# Side-chain substitutions in a minibinder against an L,D-transpeptidase

The target is an L,D-transpeptidase from Hyphomicrobiales.

Target sequence: MHISRRGFLAAAVSSAAAMGLRPEAWAEEPFAVNPKEAKAVEYKFQRRDMEFETNEPAGTIVIDAVKRFLYLVHGNGQATRYGVAVGKGAKAWTGEVIIKKKKEWPVWVPAPYHLEVKPDLAKWIPGGMPGGPDNPMGARALYLYKGEIDTINRIHGSAKPKEIGKKATAGCIGMLNVDVIDLYARWRLERGW

Starting binder sequence: MKFLGDGKPYVKLYVMFEALNEKGKIEYREVTIKMPQPFTASDLTKELEKKYKDVSKVQFQFL

A model of the two together, with the target as the first chain:
Amino acid sequence: MHISRRGFLAAAVSSAAAMGLRPEAWAEEPFAVNPKEAKAVEYKFQRRDMEFETNEPAGTIVIDAVKRFLYLVHGNGQATRYGVAVGKGAKAWTGEVIIKKKKEWPVWVPAPYHLEVKPDLAKWIPGGMPGGPDNPMGARALYLYKGEIDTINRIHGSAKPKEIGKKATAGCIGMLNVDVIDLYARWRLERGW
Amino acid sequence: MKFLGDGKPYVKLYVMFEALNEKGKIEYREVTIKMPQPFTASDLTKELEKKYKDVSKVQFQFL
């Protein structure tokens, strides 16, 4: 399938021009990101900088799966805390994984579980659903590995405000698009080696 | 990165992998297993090898 001759570029240019005073490259997102979602989340799950005492080094992401918080550790007892939606299985797990890659507006390949629940998703195998507003991964994804094993779990966008702080209906660790864009920009692949 | 879970000693995994069947042919397999935690990637592979031969391309999801 070939993309139309102007689809991607036109979307990026339109977003930047509409914002006027927005200075950053994220103003050029290829698909809309609703900034009002940040305030639609229950207050305690809204992103904030805070004290977070930990022995983890700066750059570490810590997920409290029970309380539904994600912390990006800055060092010196400081972190940025995000609210997350947590998939059923992720709540039980205690341990360490590595993030081996991150992607903007990723292609999504449905897992076998998704096909069992919604067989129509088979049309996306093997090539995957392209990034965009209907893609459950949203604006960003960080890919979690246990050693060399792909856990298939992702930290990703597209969570709805009312899902934040609650159990996700599908997989993984879900974030508002505005929050995962912020986390993605701050996190470096080589920090957690 | 670090997950802080609910303290249970086991976690359920939906595991996808390839293994040899009785005819020596590579087959795609899916199983649900309970793993004690913590576990390594090697621990998971060894658990599968108790029942399956020449395990490869292991992936899993938390259930």

All structures and binding effects described here are computed, not measured.

1. With methionine in place of the binder's Phe60 and phenylalanine in place of Leu63, predicted affinity increases. Met60 still rests against target Lys146, Ile149 and Thr151, and adds a backbone hydrogen bond to Ile152. Position 63 loses its backbone bond to target Gly89, so the extended strand pairing may explain the gain. This mutant becomes the parent sequence, on which further substitutions are made.

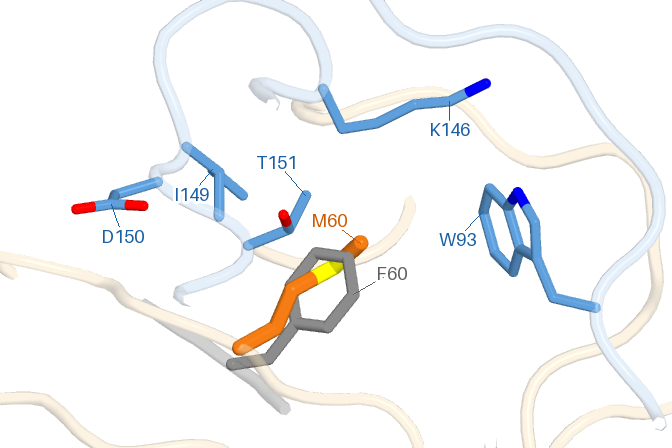
Methionine (orange) in place of Phe60 (gray), with target residues including Lys146, Ile149 and Thr151 in blue. These views use one predicted model apiece and draw its polar contacts as dashes; the description keeps to bonds found in a majority of the models.

2. With methionine in place of Asp6 and tyrosine in place of Gln61, modeled binding weakens. Met6 keeps the backbone bond to target Lys91 and now leans on that residue, while Tyr61 reaches target Tyr113 as well as Ile152. These added contacts do not explain the decline. The parent sequence stays.

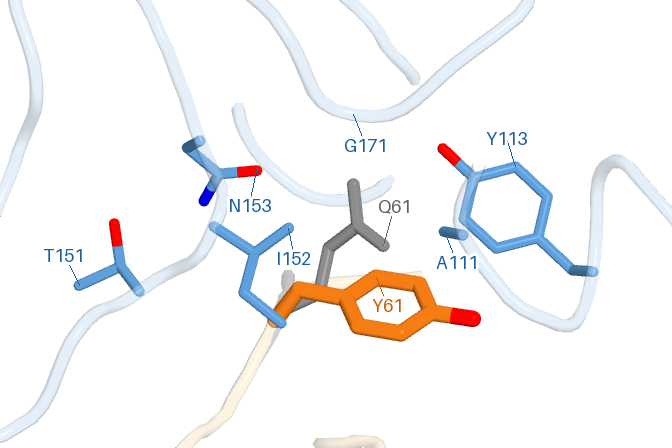
Tyrosine in place of Gln61, near target Tyr113, Ile152 and Asn153.

3. The mutant with methionine in place of Phe3 and phenylalanine in place of Val11 is predicted to associate less readily, and is dropped. In the parent sequence, Phe3 sits among target Ile63, Trp93, Val97, Leu144 and Ile173, and Val11 also touches Trp93. The mutant cannot be placed reliably, so disruption of this hydrophobic cluster is only a guess.

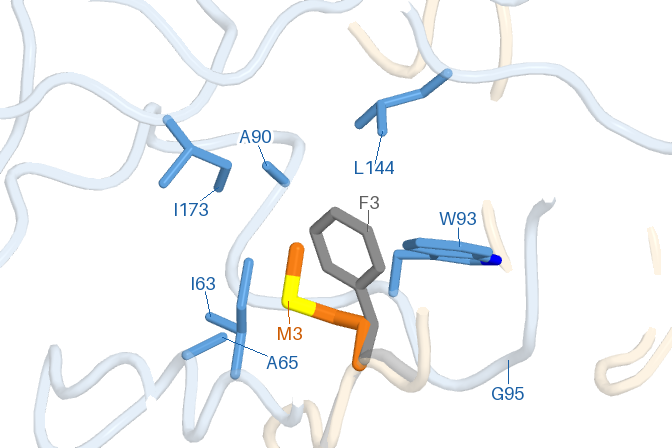
Methionine in place of Phe3, near target Ile63, Trp93 and Leu144.

4. When alanine is modeled in place of Phe3, isoleucine in place of Leu4, serine in place of Gln59 and phenylalanine in place of Met60, the complex is destabilized. Ala3 reaches only Trp93 of the target's hydrophobic pocket, probably leaving a cavity. Ile4 preserves its predecessor's contacts, Ser59 adds target Asp150, and Phe60 gives up the backbone bond to target Ile152. None is carried forward.

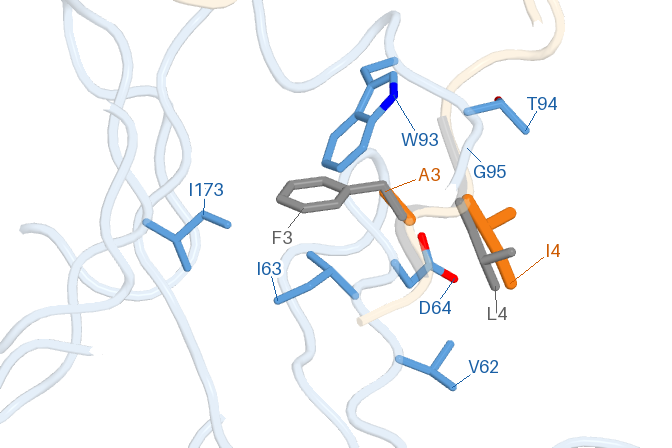
Isoleucine in place of Leu4 and alanine in place of Phe3, near target Val62, Ile63 and Trp93.

5. Once it has leucine in place of Phe3, isoleucine in place of Leu4, asparagine in place of Ala41 and tryptophan in place of Phe62, the binder is expected to bind more tightly. Trp62, in a loop, extends its larger ring to target Val97, Leu144 and Thr151 and hydrogen-bonds to the Gly171 backbone, which a phenylalanine side chain cannot do. From the binder's helix, Asn41 adds hydrogen bonding to target Lys146. These gains plausibly outweigh Leu3's shallower reach into the pocket. All four enter the parent sequence.

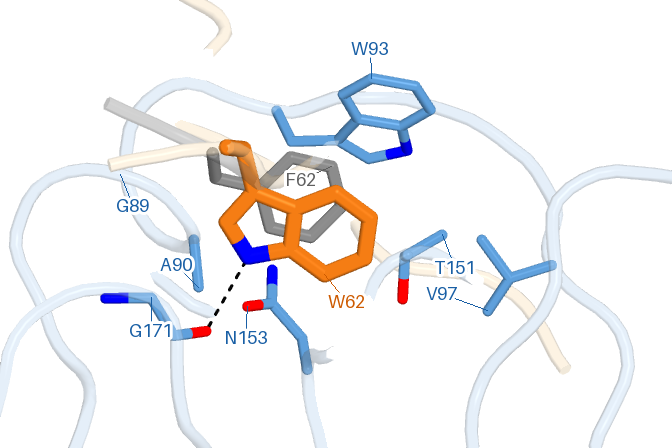
Tryptophan in place of Phe62, near target Trp93, Val97 and Gly171.

6. Following substitution of tryptophan in place of Val11 and lysine in place of Gln59, the complex shows impaired computed binding. The two positions retain their respective target partners, Trp93 and Ile152, while binder Leu3 loses touch with target Ala90. So small a difference offers no clear explanation. Neither substitution is kept.

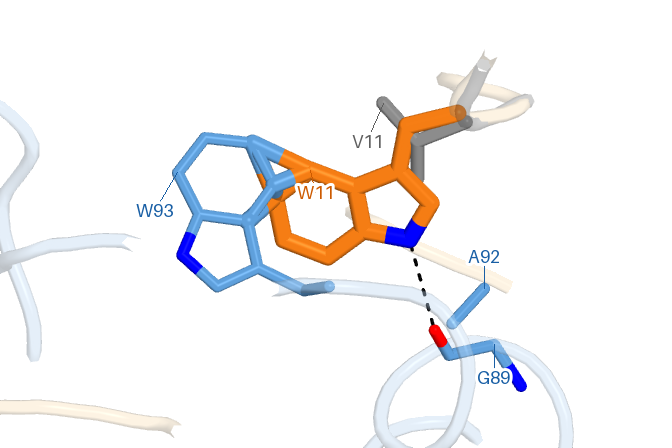
Tryptophan in place of Val11, near target Gly89, Ala92 and Trp93.

7. Given phenylalanine in place of Met16 and leucine in place of Glu30, predicted affinity stays about the same. Phe16 adds target Pro112 to its contact with Ile152, while Leu30 loses a glancing contact with that proline. This patch may be tolerant, or the effects may cancel. The parent sequence is unchanged.

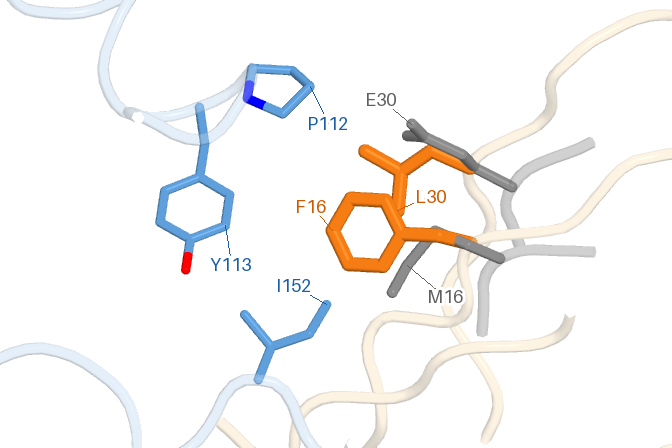
Phenylalanine in place of Met16 and leucine in place of Glu30, with target Pro112, Tyr113 and Ile152.

8. With leucine in place of Met1 and aspartate in place of Gln59, predicted binding weakens sharply, and both are discarded. Met1 normally nestles among target Ile61, Ile63, Val97, Ile99, Leu144 and Ile155, while Gln59 lies against target Ile152. Branched leucine may fit worse than flexible methionine, or aspartate may be repelled by nearby target Asp150, but no dependable structure emerges to distinguish these ideas.

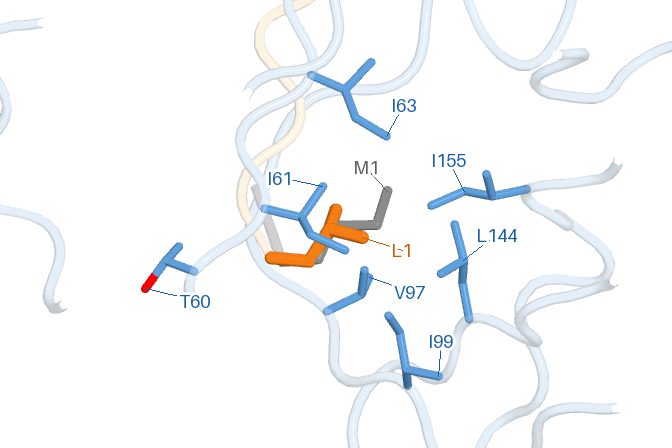
Leucine in place of Met1, near target Ile61, Val97 and Ile155.

9. The mutant with valine in place of Ile4, glutamine in place of Asp6, tyrosine in place of Leu13 and phenylalanine in place of Val58 is expected to associate far less readily. In the parent sequence, which is retained, Ile4 pairs with the target backbone at Ile63 and Ala65, Asp6 meets target Lys91, and Val58 touches target Ile149. Leu13 has no consistent partner. The mutant's placement is uncertain, leaving the cause unresolved.

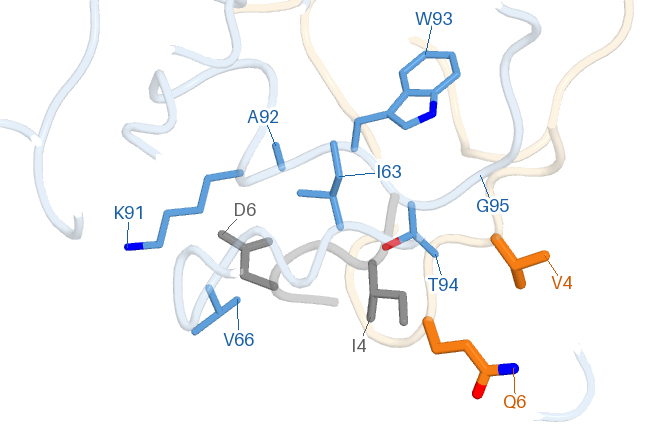
Valine in place of Ile4 and glutamine in place of Asp6, overlaid on the parent's pose near target Ile63 and Lys91.

10. When histidine is modeled in place of Met1, glutamate in place of Leu3, glutamine in place of Phe39 and phenylalanine in place of Met60, the complex is greatly destabilized. No trustworthy arrangement is found, but positions 1 and 3 previously faced hydrophobic target residues, where burying polar or charged groups should be costly. The other substitutions could disturb packing around target Lys146. The parent sequence stands.

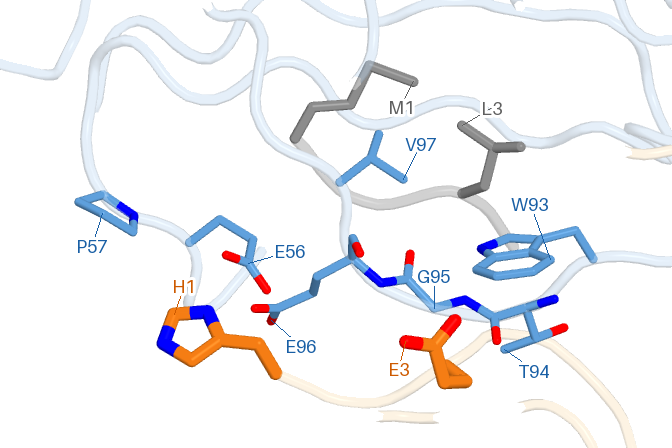
Histidine in place of Met1 and glutamate in place of Leu3, overlaid on the parent's pose near target Trp93 and Val97.

11. Once it carries isoleucine in place of both Phe39 and Trp62, the binder is predicted to bind much more loosely. Of Trp62's broad set of target contacts, Ile62 retains only Trp93. Ile39 keeps a backbone hydrogen bond to target Lys146 but no longer packs against it. Vacating the tryptophan's space is probably a major cost, and the mutant is rejected.

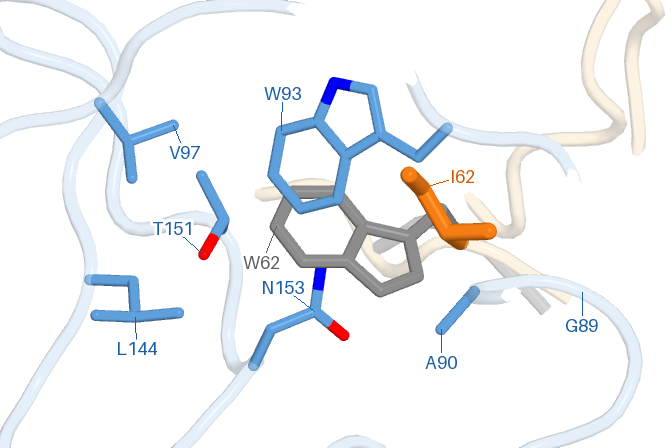
Isoleucine in place of Trp62, with target Trp93, Val97 and Leu144.

12. Following substitution of leucine in place of Lys2 and isoleucine in place of Phe39, computed binding is severely impaired. The mutant has no reliable docked structure. However, leucine cannot reproduce Lys2's salt bridge to target Glu56, and Ile39 may again lose packing against target Lys146. Neither is adopted.

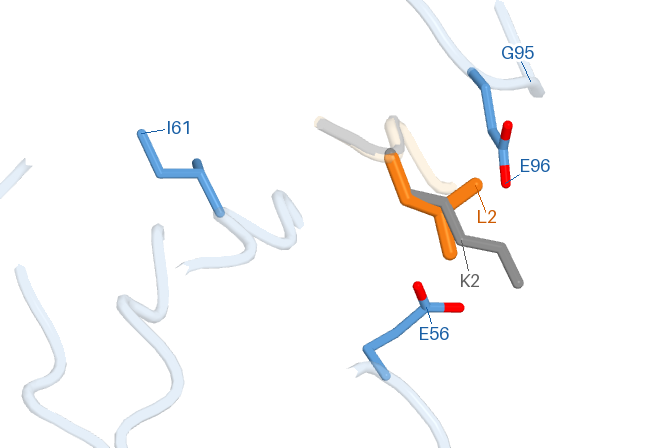
Leucine in place of Lys2, near target Glu56 and Ile61.

13. With phenylalanine in place of Leu3 and serine in place of Gln61, affinity is expected to rise. Phe3 regains target Val97, Leu144 and Ile173, while Ser61 maintains glutamine's contacts with target Ile152 and Asn153. Refilling the pocket seems the likeliest benefit, although binder Trp62 loses contact with target Gly171. This becomes the parent sequence.

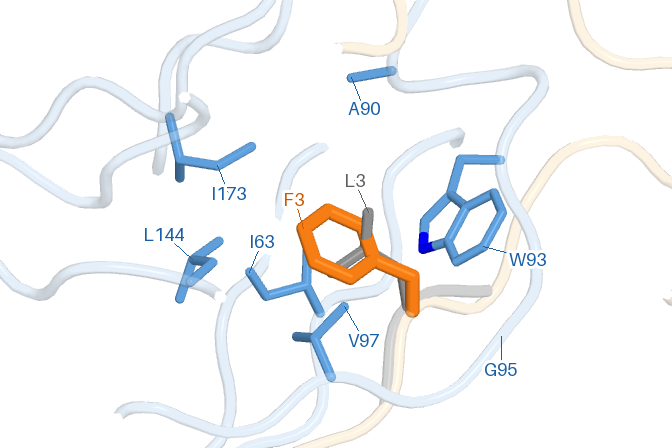
Phenylalanine in place of Leu3, near target Val97, Leu144 and Ile173.

14. With valine in place of Ile4 and tyrosine in place of Val11, modeled binding weakens greatly. The shorter Val4 keeps its backbone bonds but loses target Val62, whereas Tyr11 gains packing and a hydrogen bond at target Gly89. The lost contact or crowding at position 11 may contribute, though the contacts hardly explain so large a fall. Both are set aside.

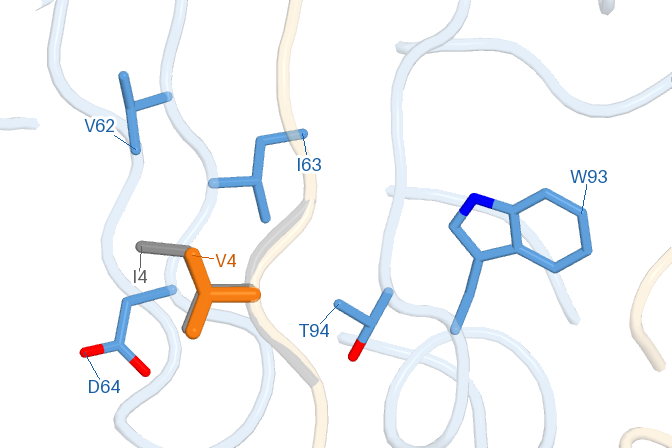
Valine in place of Ile4, near target Val62, Ile63 and Asp64.

15. The mutant with methionine in place of Ile4 and valine in place of Phe39 is predicted to associate less readily. Met4 preserves isoleucine's contacts. Val39 still touches target Trp93 but lets go of Lys146, to which binder Asn41 also loses a hydrogen bond. This suggests position 39 is the greater liability. The parent sequence remains.

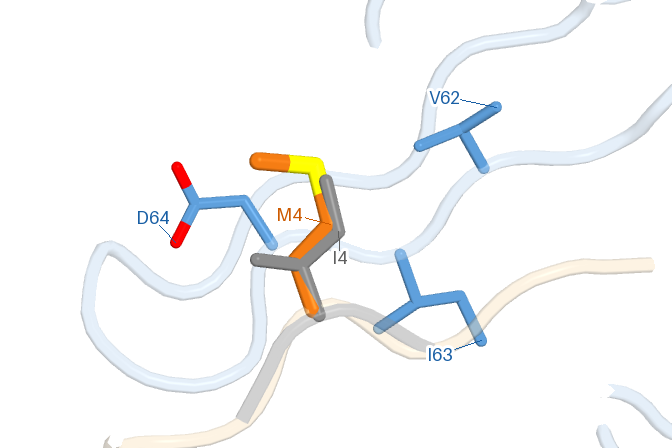
Methionine in place of Ile4, near target Val62, Ile63 and Asp64.

16. When glutamate is modeled in place of Asp6 and phenylalanine in place of Gln59, the complex is stabilized. One methylene longer than aspartate, Glu6 forms a salt bridge with target Lys91. Phe59 trades a hydrogen bond to target Asp150 for packing against it, and still touches Ile152. Together these apparently outweigh backbone hydrogen bonds lost at binder Gly5 and Met60. Both substitutions are kept.

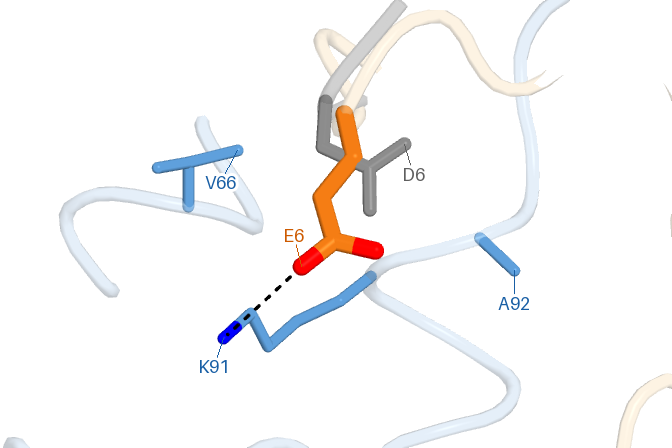
Glutamate in place of Asp6, near target Val66, Lys91 and Ala92.

Mutant 16 is the best design overall, with a confidently modeled interface and far better predicted binding than the starting binder.

Final sequence: MKFIGEGKPYVKLYVMFEALNEKGKIEYREVTIKMPQPFTNSDLTKELEKKYKDVSKVFMSWF

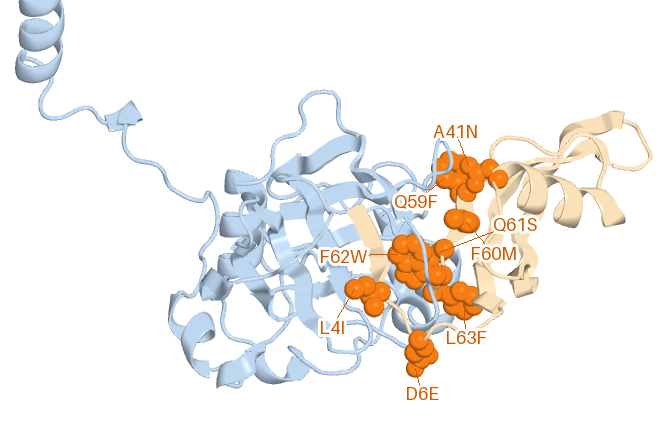
The final complex, with the target pale blue, the binder pale orange and side chains that differ from the start as orange spheres.

The predictions favor a binder that pairs its backbone with two stretches of the target and fills the hydrophobic space between them. On the binder's first strand, they favor flexible methionine at 1, aromatic phenylalanine at 3, lysine at 2 facing target Glu56, and isoleucine or leucine at 4 against target Val62. At the other end, they favor methionine at 60, whose backbone pairs with target Asp150, and a large tryptophan at 62.

Around these anchors, the preferred binder has Phe39 and a hydrogen-bonding Asn41 at target Lys146, acidic Glu6 at target Lys91, and Phe59 and Ser61 against target Ile152. Because every mutant combines substitutions, each individual preference is an inference.

The predictions disfavor polar residues at binder position 1, tiny or charged ones at 3, valine at 4 and aromatic rings at 11. They also argue against giving up the positive charge at 2 or the rings at 39 and 62.